The target is a WYL domain-containing protein from Bacillus.

Target sequence: MSYCRYGNTQRVIQHLRLLITDGNWYCFSWDLDKNEFRNFRCDYIQSVKYKDKESIPFTEETISSLFRKQFNTQRPFSFKVKLSDKGVEQFYKRIYDNISLQEEEQQNKYIIGTFGEKEIDFLVQYFLSFGKEIKIISPEMLRSKYKEYLKDILADCYKIESRSHTK

Starting binder sequence: NLLLTEEEARNPPTFGTDEETLAIYRRNRASAVRYIRQHEDGLRSGYLSEREARRHRLKVAILKLAVKEYDAYIAVLEERIRNR

Predicted starting complex, target first:
């Protein structure tokens, strides 16, 4: 039984199986906070603490049937993002298994990968961690979410408490 | 519960026919090998702190375990296909 930090959230899970599909590692688990089976991307897990709790005794048939359901095509979207040389340094500091570094002609460096709707918030924050060293090439939906997040950050930075005015 | 039991290893989850399932596991195994190489490239880059390097080594260890698990599944499926 584990307590884990997954992206920006904390969860209590019972790990059941490890799997890899389409280049992504998953911890197929029972989410004890939500009482449901979940696939957690291992590369999104930031930390793990073990808890001393009794396990739920799921049957092998239950695990197998739910495991098969999780293999449908849940990641229909692809992204491509250009990196500067400093961006490549940043990329190597934390590699996620669904994100590959590629070099094209003229030594242009890119990261590419696939994603689904549930991963958009993570990817936006991941791209923000690159600062100025990144340019999102595709898809437009991801670029729009990224811009929206930047607008929110700017708005928060300029938030001003009430001030008295002299007359 | 980090490793497959013998029963789990003998009963790979299937996705359609045995041939279709085998193709999926082979593809996923190849992906795991590519990600191992990418993490190893990061370890050789010179950009990593010791904490970051430990994370990469952990990921390589997990990926190598996955390769072993997929090799077990592949062997079972190959045997099933041969014995038809």

Every structure and effect described here is a computed prediction, not a measurement.

What does alanine in place of the binder's Arg55 do to target engagement? Probably very little. Arg55, in the third helix, lies against the target's Arg94, bringing positive charges together, while alanine makes no lasting contact. Relief from repulsion may offset the lost packing. The starting design remains the parent, the best design so far, on which the next mutant is built.

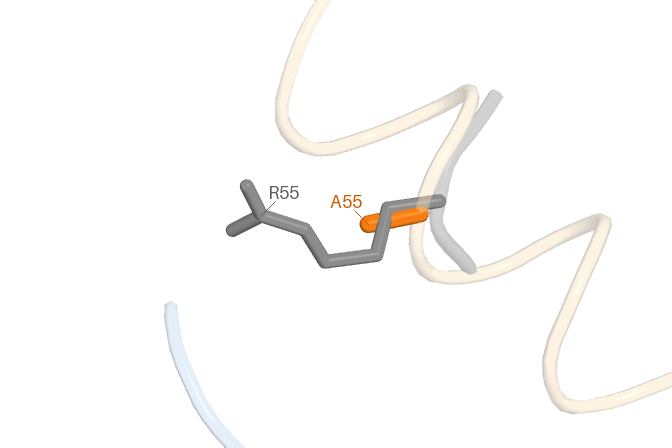
Alanine in place of Arg55, with no target residue near enough to draw; close-ups show old side chains in gray, new ones in orange and target residues in blue. Dashes in these pictures mark polar contacts in a single prediction; a bond that most other predictions lack is treated as absent in the text.

Would arginine in place of the binder's Leu48 be a step backward? Yes, predicted binding worsens greatly, and the parent stays. Leu48 sits in a loop and rests against the target's Tyr92. The mutant cannot be placed reliably on the target, so its contacts are unknown, but a long, charged side chain plausibly suits this aromatic surface less well than a hydrophobic one.

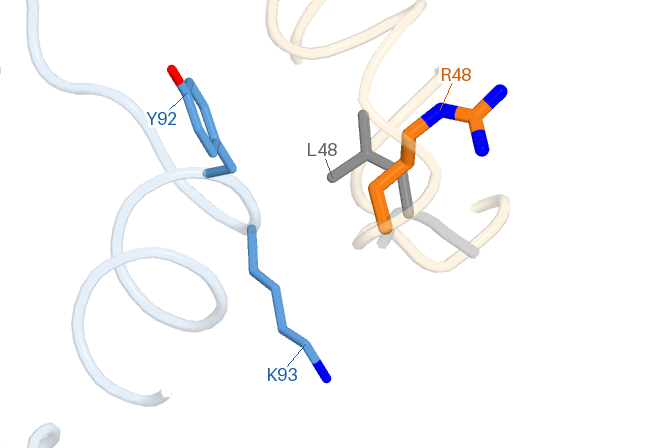
Arginine in place of Leu48, beside the target's Tyr92 and Lys93.

Would threonine in place of the binder's Ser31 compromise its hold on the target? Yes, the predicted hold weakens, so serine stays. Ser31, in the second helix, has no consistent target partner, and the mutant's placement is uncertain, so contacts do not explain the result. One possibility is that threonine, which branches close to the backbone, fits this helix poorly.

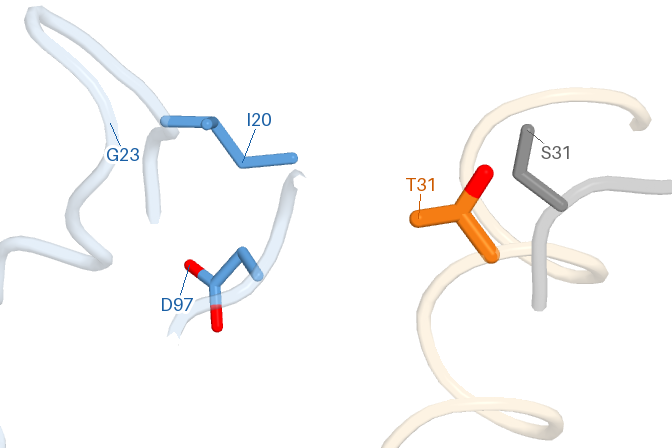
Threonine in place of Ser31, with the target's Ile20, Gly23 and Asp97.

Is arginine in place of the binder's His39 bad news for binding? No, the prediction is neutral. His39, in the second helix, touches the target's Ile95 and hydrogen-bonds to its Asp97. Arginine keeps the Ile95 contact, adds a hydrogen bond to that residue's backbone and forms a salt bridge with Asp97. These attractive contacts bring no clear gain, and the parent is unchanged.

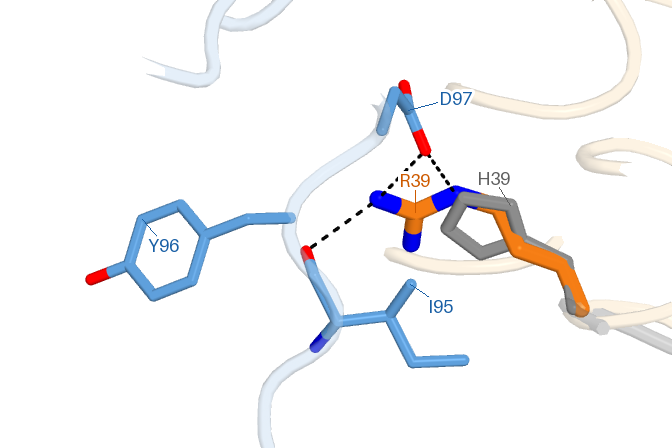
Arginine in place of His39, with the target's Ile95, Tyr96 and Asp97.

What happens to engagement when the binder has glutamate in place of Leu48 and arginine in place of Tyr70? It probably weakens, and neither is kept. In the parent, Leu48 meets the target's Tyr92, and Tyr70, in the third helix, hydrogen-bonds to the backbone of the target's Ile20. No dependable arrangement emerges for the mutant. Charge at position 48 may again be unwelcome, but either substitution could be responsible.

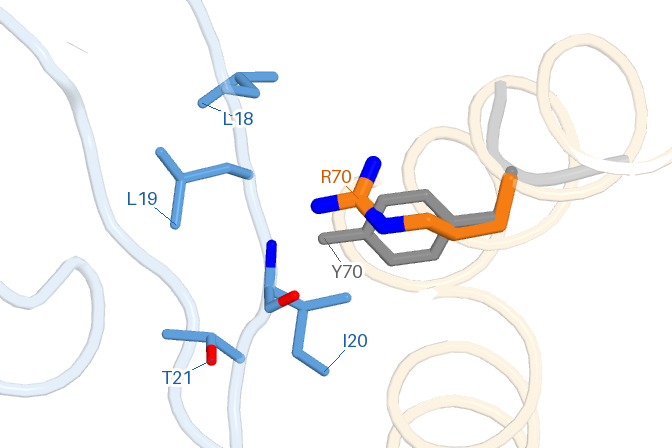
Arginine in place of Tyr70, near the target's Leu18, Leu19, Ile20 and Thr21.

Would isoleucine in place of Glu8 set the binder back? No, in the prediction it is more like standing still. Glu8, in the first helix, only grazes the target's Arg17, and isoleucine only grazes its His15. Such marginal contact may be why trading a charge for a hydrophobic group matters so little. The parent keeps glutamate.

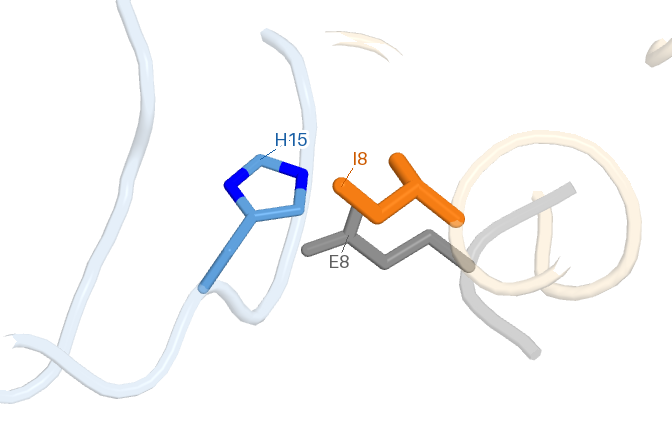
Isoleucine in place of Glu8, near the target's His15.

Is serine in place of the binder's Glu52 likely to loosen its hold? Yes, a weaker hold is predicted, and the substitution is dropped. Glu52, in the third helix, lies against the target's Lys93. Where the mutant sits is unclear, but short, neutral serine presumably lacks the reach and charge that suit glutamate to a neighboring lysine.

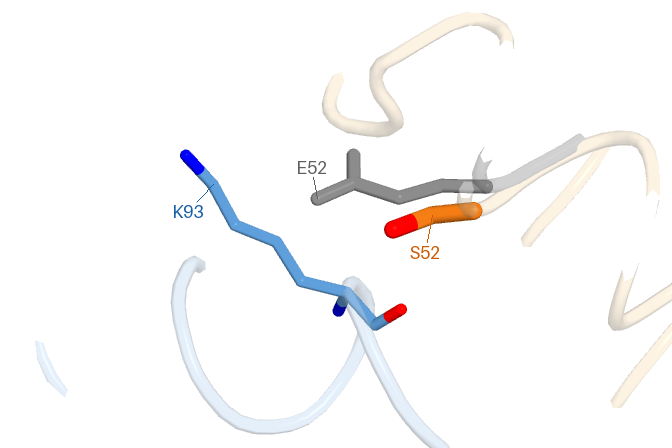
Serine in place of Glu52, beside the target's Lys93.

Do valine in place of Ile62 and aspartate in place of Tyr73 spell trouble for the binder? No, predicted binding is about the same. Both sit in the third helix. Ile62 merely brushes the target's Trp25, whereas valine settles against that ring and the target's Ile20. Aspartate turns a faint contact with the target's Arg17 into a salt bridge, but also approaches its negatively charged Glu60. The binder shifts as well, and gains and costs may cancel. Neither substitution is carried forward.

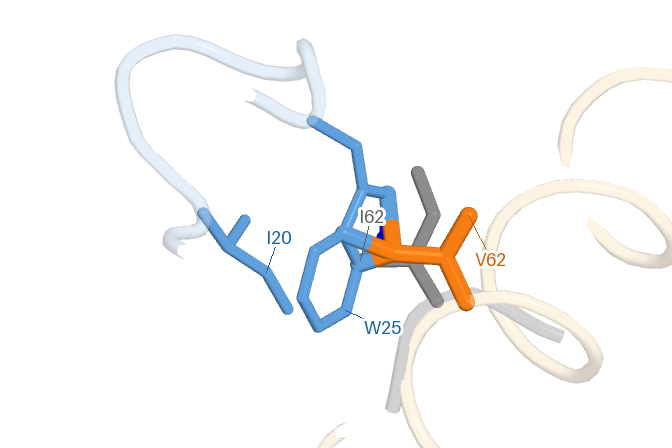
Valine in place of Ile62, with the target's Ile20 and Trp25.

How does engagement respond to asparagine in place of Tyr35 and aspartate in place of Gln38, both in the binder's second helix? It probably strengthens, and this mutant becomes the parent. Like tyrosine, Asn35 touches the target's Asp97 and hydrogen-bonds to its backbone. Asp38 retains glutamine's packing against the target's Phe91 and Ile95 and its bond to the Leu101 backbone, but loses the bond to the Ile99 backbone. The binder's His39 also loses its bond to Asp97. The contacts alone do not explain the gain; perhaps the shorter side chains together let the helix sit more comfortably.

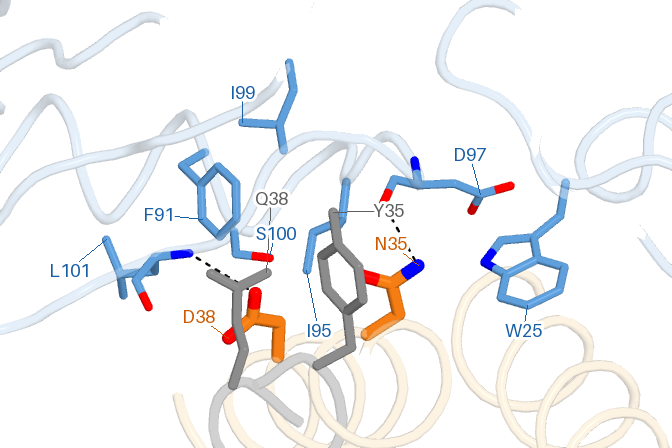
Asparagine in place of Tyr35 and aspartate in place of Gln38, with target residues including Phe91, Ile95, Asp97, Ile99 and Leu101.

Would the binder lose ground with tryptophan in place of His39 and histidine in place of Leu58? Yes, predicted binding falls sharply, and both are discarded. Tryptophan touches the target's Ile95, as His39 does. Leu58, in the third helix, has no regular partner, while histidine there reaches the target's Asp43. A backbone hydrogen bond between the binder's Tyr47 and the target's Lys93 disappears. The bulky tryptophan may disturb the fit, though the two effects cannot be separated.

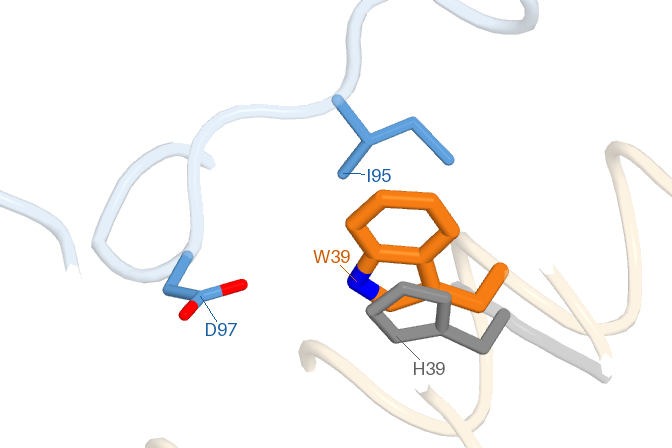
Tryptophan in place of His39, with the target's Ile95 and Asp97.

Would isoleucine in place of Phe15 and glutamine in place of Ile24 compromise the binder's grip? Unlikely; the modelled grip stays much the same, and the parent stands. From its loop, Phe15 contacts the target's Phe67, Arg68 and Phe71, and Ile24, in the second helix, also meets Phe71. In the mutant, Ile15 just skims the target's Asn72 and Gln24 has no stable contact. This packing therefore seems dispensable here.

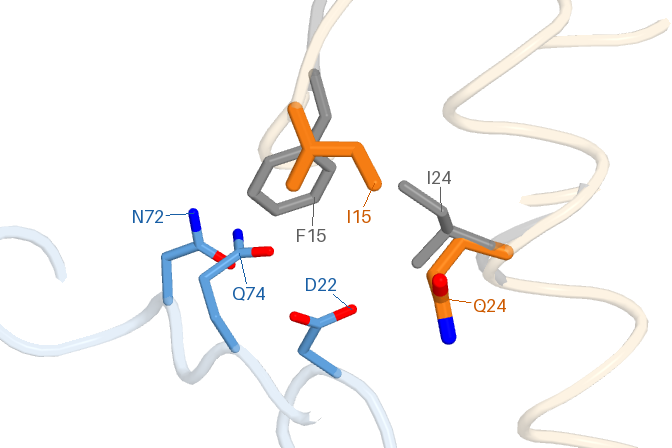
Isoleucine in place of Phe15 and glutamine in place of Ile24, with the target's Asp22, Asn72 and Gln74.

On the current parent, is arginine in place of His39 bad news? No, good news: predicted binding rises, and this mutant is the new parent. Histidine here only rests against the target's Ile95, while arginine also hydrogen-bonds to its backbone. The binder's Asn35 gains a bond to the backbone of the target's Tyr96, and its Arg34 and Leu48 reach the target's Ser100 and Lys93, respectively. Since the same substitution is neutral in the starting design, its benefit appears to depend on Asn35, Asp38 or both.

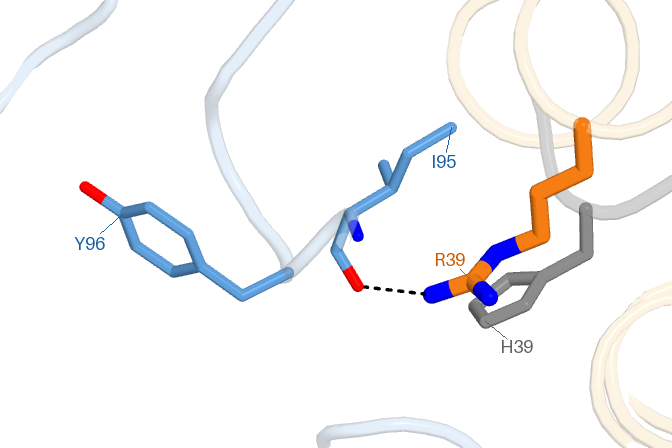
Arginine in place of His39, beside the target's Ile95 and Tyr96.

What follows for engagement if the binder takes isoleucine in place of Phe15 and asparagine in place of Asp38? Probably much weaker engagement, so the parent stays. Ile15 keeps phenylalanine's contacts with the target's Phe67, Arg68 and Phe71. Asn38 exchanges the target's Phe91 and Leu101 backbone for its Ile95 and Ile99 backbone. The binder shifts, and its Asn35 and Arg37 lose hydrogen bonds to the target's backbone. Suspicion falls on Asn38, since Ile15 is tolerated in an earlier pair, but neither is tested alone.

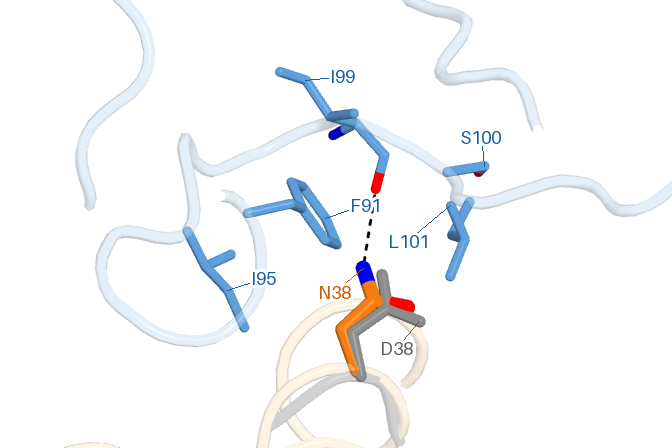
Asparagine in place of Asp38, with the target's Phe91, Ile95, Ile99, Ser100 and Leu101.

Would lysine in place of the binder's Ser31 be a backward step? No, computed binding hardly moves, and serine is retained. Serine scarcely reaches the target's Asn98, whereas lysine hydrogen-bonds to it and forms a salt bridge with the target's Asp22. These interactions may only repay the cost of restraining a flexible side chain and stripping away its water.

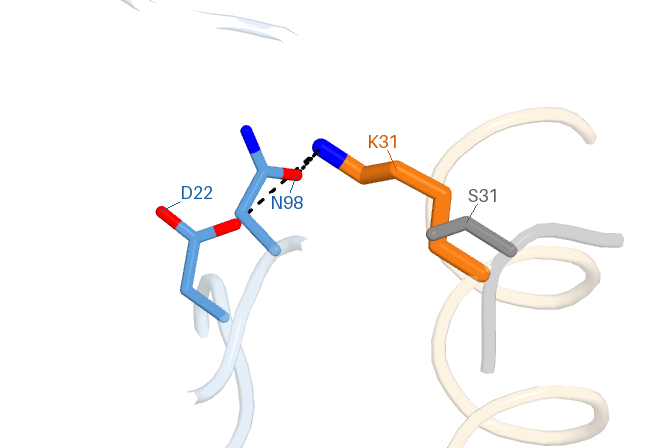
Lysine in place of Ser31, with the target's Asp22 and Asn98.

Are isoleucine in place of Leu4 and threonine in place of Phe15 likely to weaken the binder's hold? No, the hold is expected to tighten, and both loop substitutions pass into the parent. Leu4 has no settled contact, and Ile4 only brushes the target's Lys69. Thr15 keeps the target's Phe71 but gives up its Phe67 and Arg68. The binder shifts, bringing its Leu3 against Phe67. The gain may come from this repositioning, and neither substitution can claim it alone.

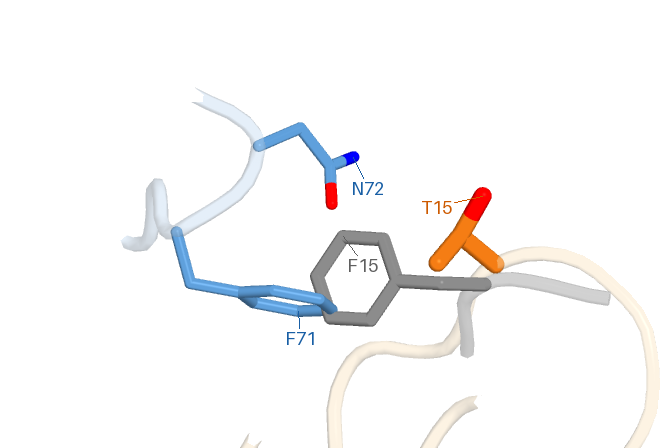
Threonine in place of Phe15, near the target's Phe71 and Asn72.

Are aspartate in place of Glu8 and leucine in place of His56 bad news for the binder? Yes, predicted binding suffers badly, and neither is kept. Glu8 has just a glancing contact with the target's Lys69, but His56, in the third helix, hydrogen-bonds to the backbone of the target's Tyr92 and leans on its Ile95. The mutant has no trustworthy placement. Leucine's side chain cannot form that bond, making it the likelier cause, though this is not isolated.

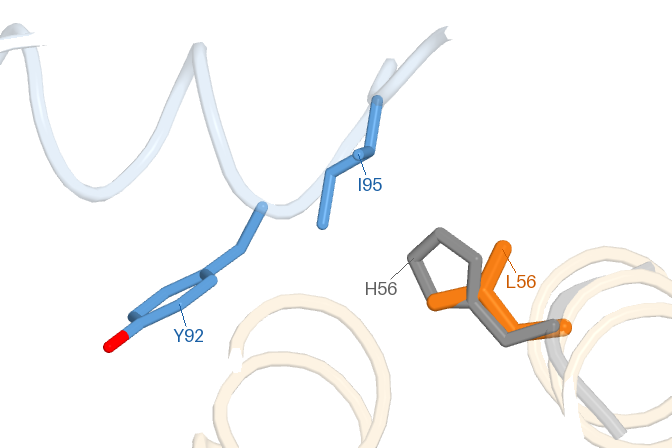
Leucine in place of His56, with the target's Tyr92 and Ile95.

What do valine in place of Leu2 and phenylalanine in place of Leu3, in the binder's opening loop, mean for engagement? Probably no real change, so the parent stays. Packing against the target's Asn39 gives way to a backbone hydrogen bond from Val2. Phe3 keeps leucine's contacts with the target's Phe28 and Phe67 and adds a backbone hydrogen bond to its Arg17. Leucine may already serve this aromatic patch well enough.

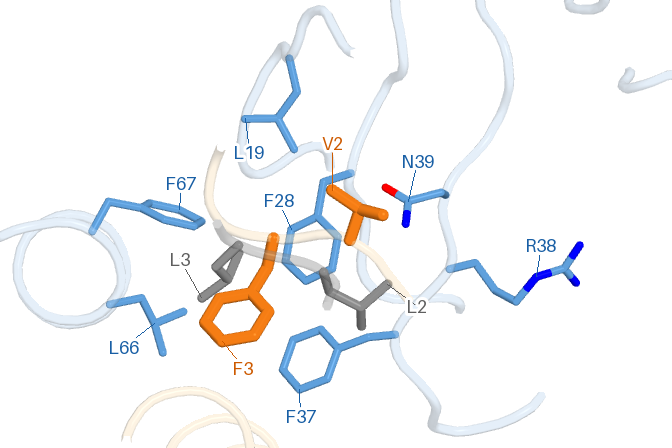
Valine in place of Leu2 and phenylalanine in place of Leu3, with target residues including Phe28, Asn39 and Phe67.

Which design comes out best overall? It is the one carrying Ile4, Thr15, Asn35, Asp38 and Arg39. It is predicted to bind far better than the starting design, and its interface is modelled with confidence.

Final binder sequence: NLLITEEEARNPPTTGTDEETLAIYRRNRASAVRNIRDREDGLRSGYLSEREARRHRLKVAILKLAVKEYDAYIAVLEERIRNR

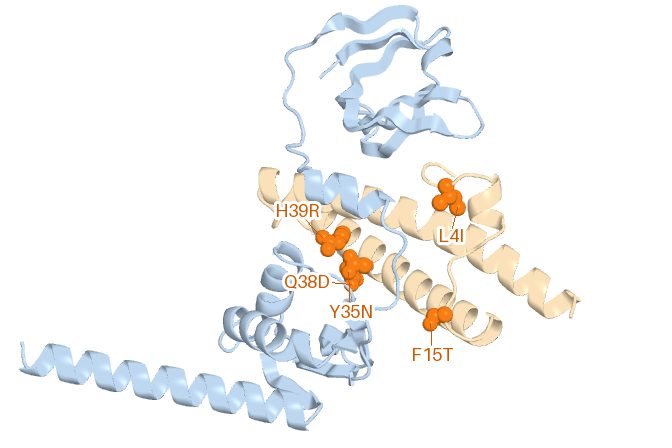
The whole final complex, with the target in pale blue, the binder in pale orange and side chains that differ from the start as orange spheres.

What does this target want from a binder? The predictions favor a close fit along the target's stretch from Phe91 to Leu101, combining packing with hydrogen bonds to its backbone. On the binder's second helix, that means short, polar Asn35 and acidic Asp38, together with the long Arg39. In the final complex, Asn35 bonds to the target's backbone at Tyr96 and Ile99, Asp38 at Leu101 and Arg39 at Ile95.

The predictions also favor keeping the binder's hydrophobic Leu48 against the target's Tyr92, acidic Glu52 paired with the target's Lys93, and His56 bonded to the Tyr92 backbone. Farther away, the binder's Leu3, Leu58, Ile62 and Leu65 cover hydrophobic target surface that includes Phe28, Phe37 and Phe67, while a small threonine suffices at binder position 15 when accompanied by Ile4.

In the binder, the predictions argue against arginine at 48, serine at 52 and threonine at 31. Paired substitutions also cast doubt on glutamate at 48, asparagine at 38, tryptophan at 39 and leucine at 56. An added salt bridge is not enough to promise a gain, and a substitution that is neutral in one design can be worth revisiting once its neighbors change.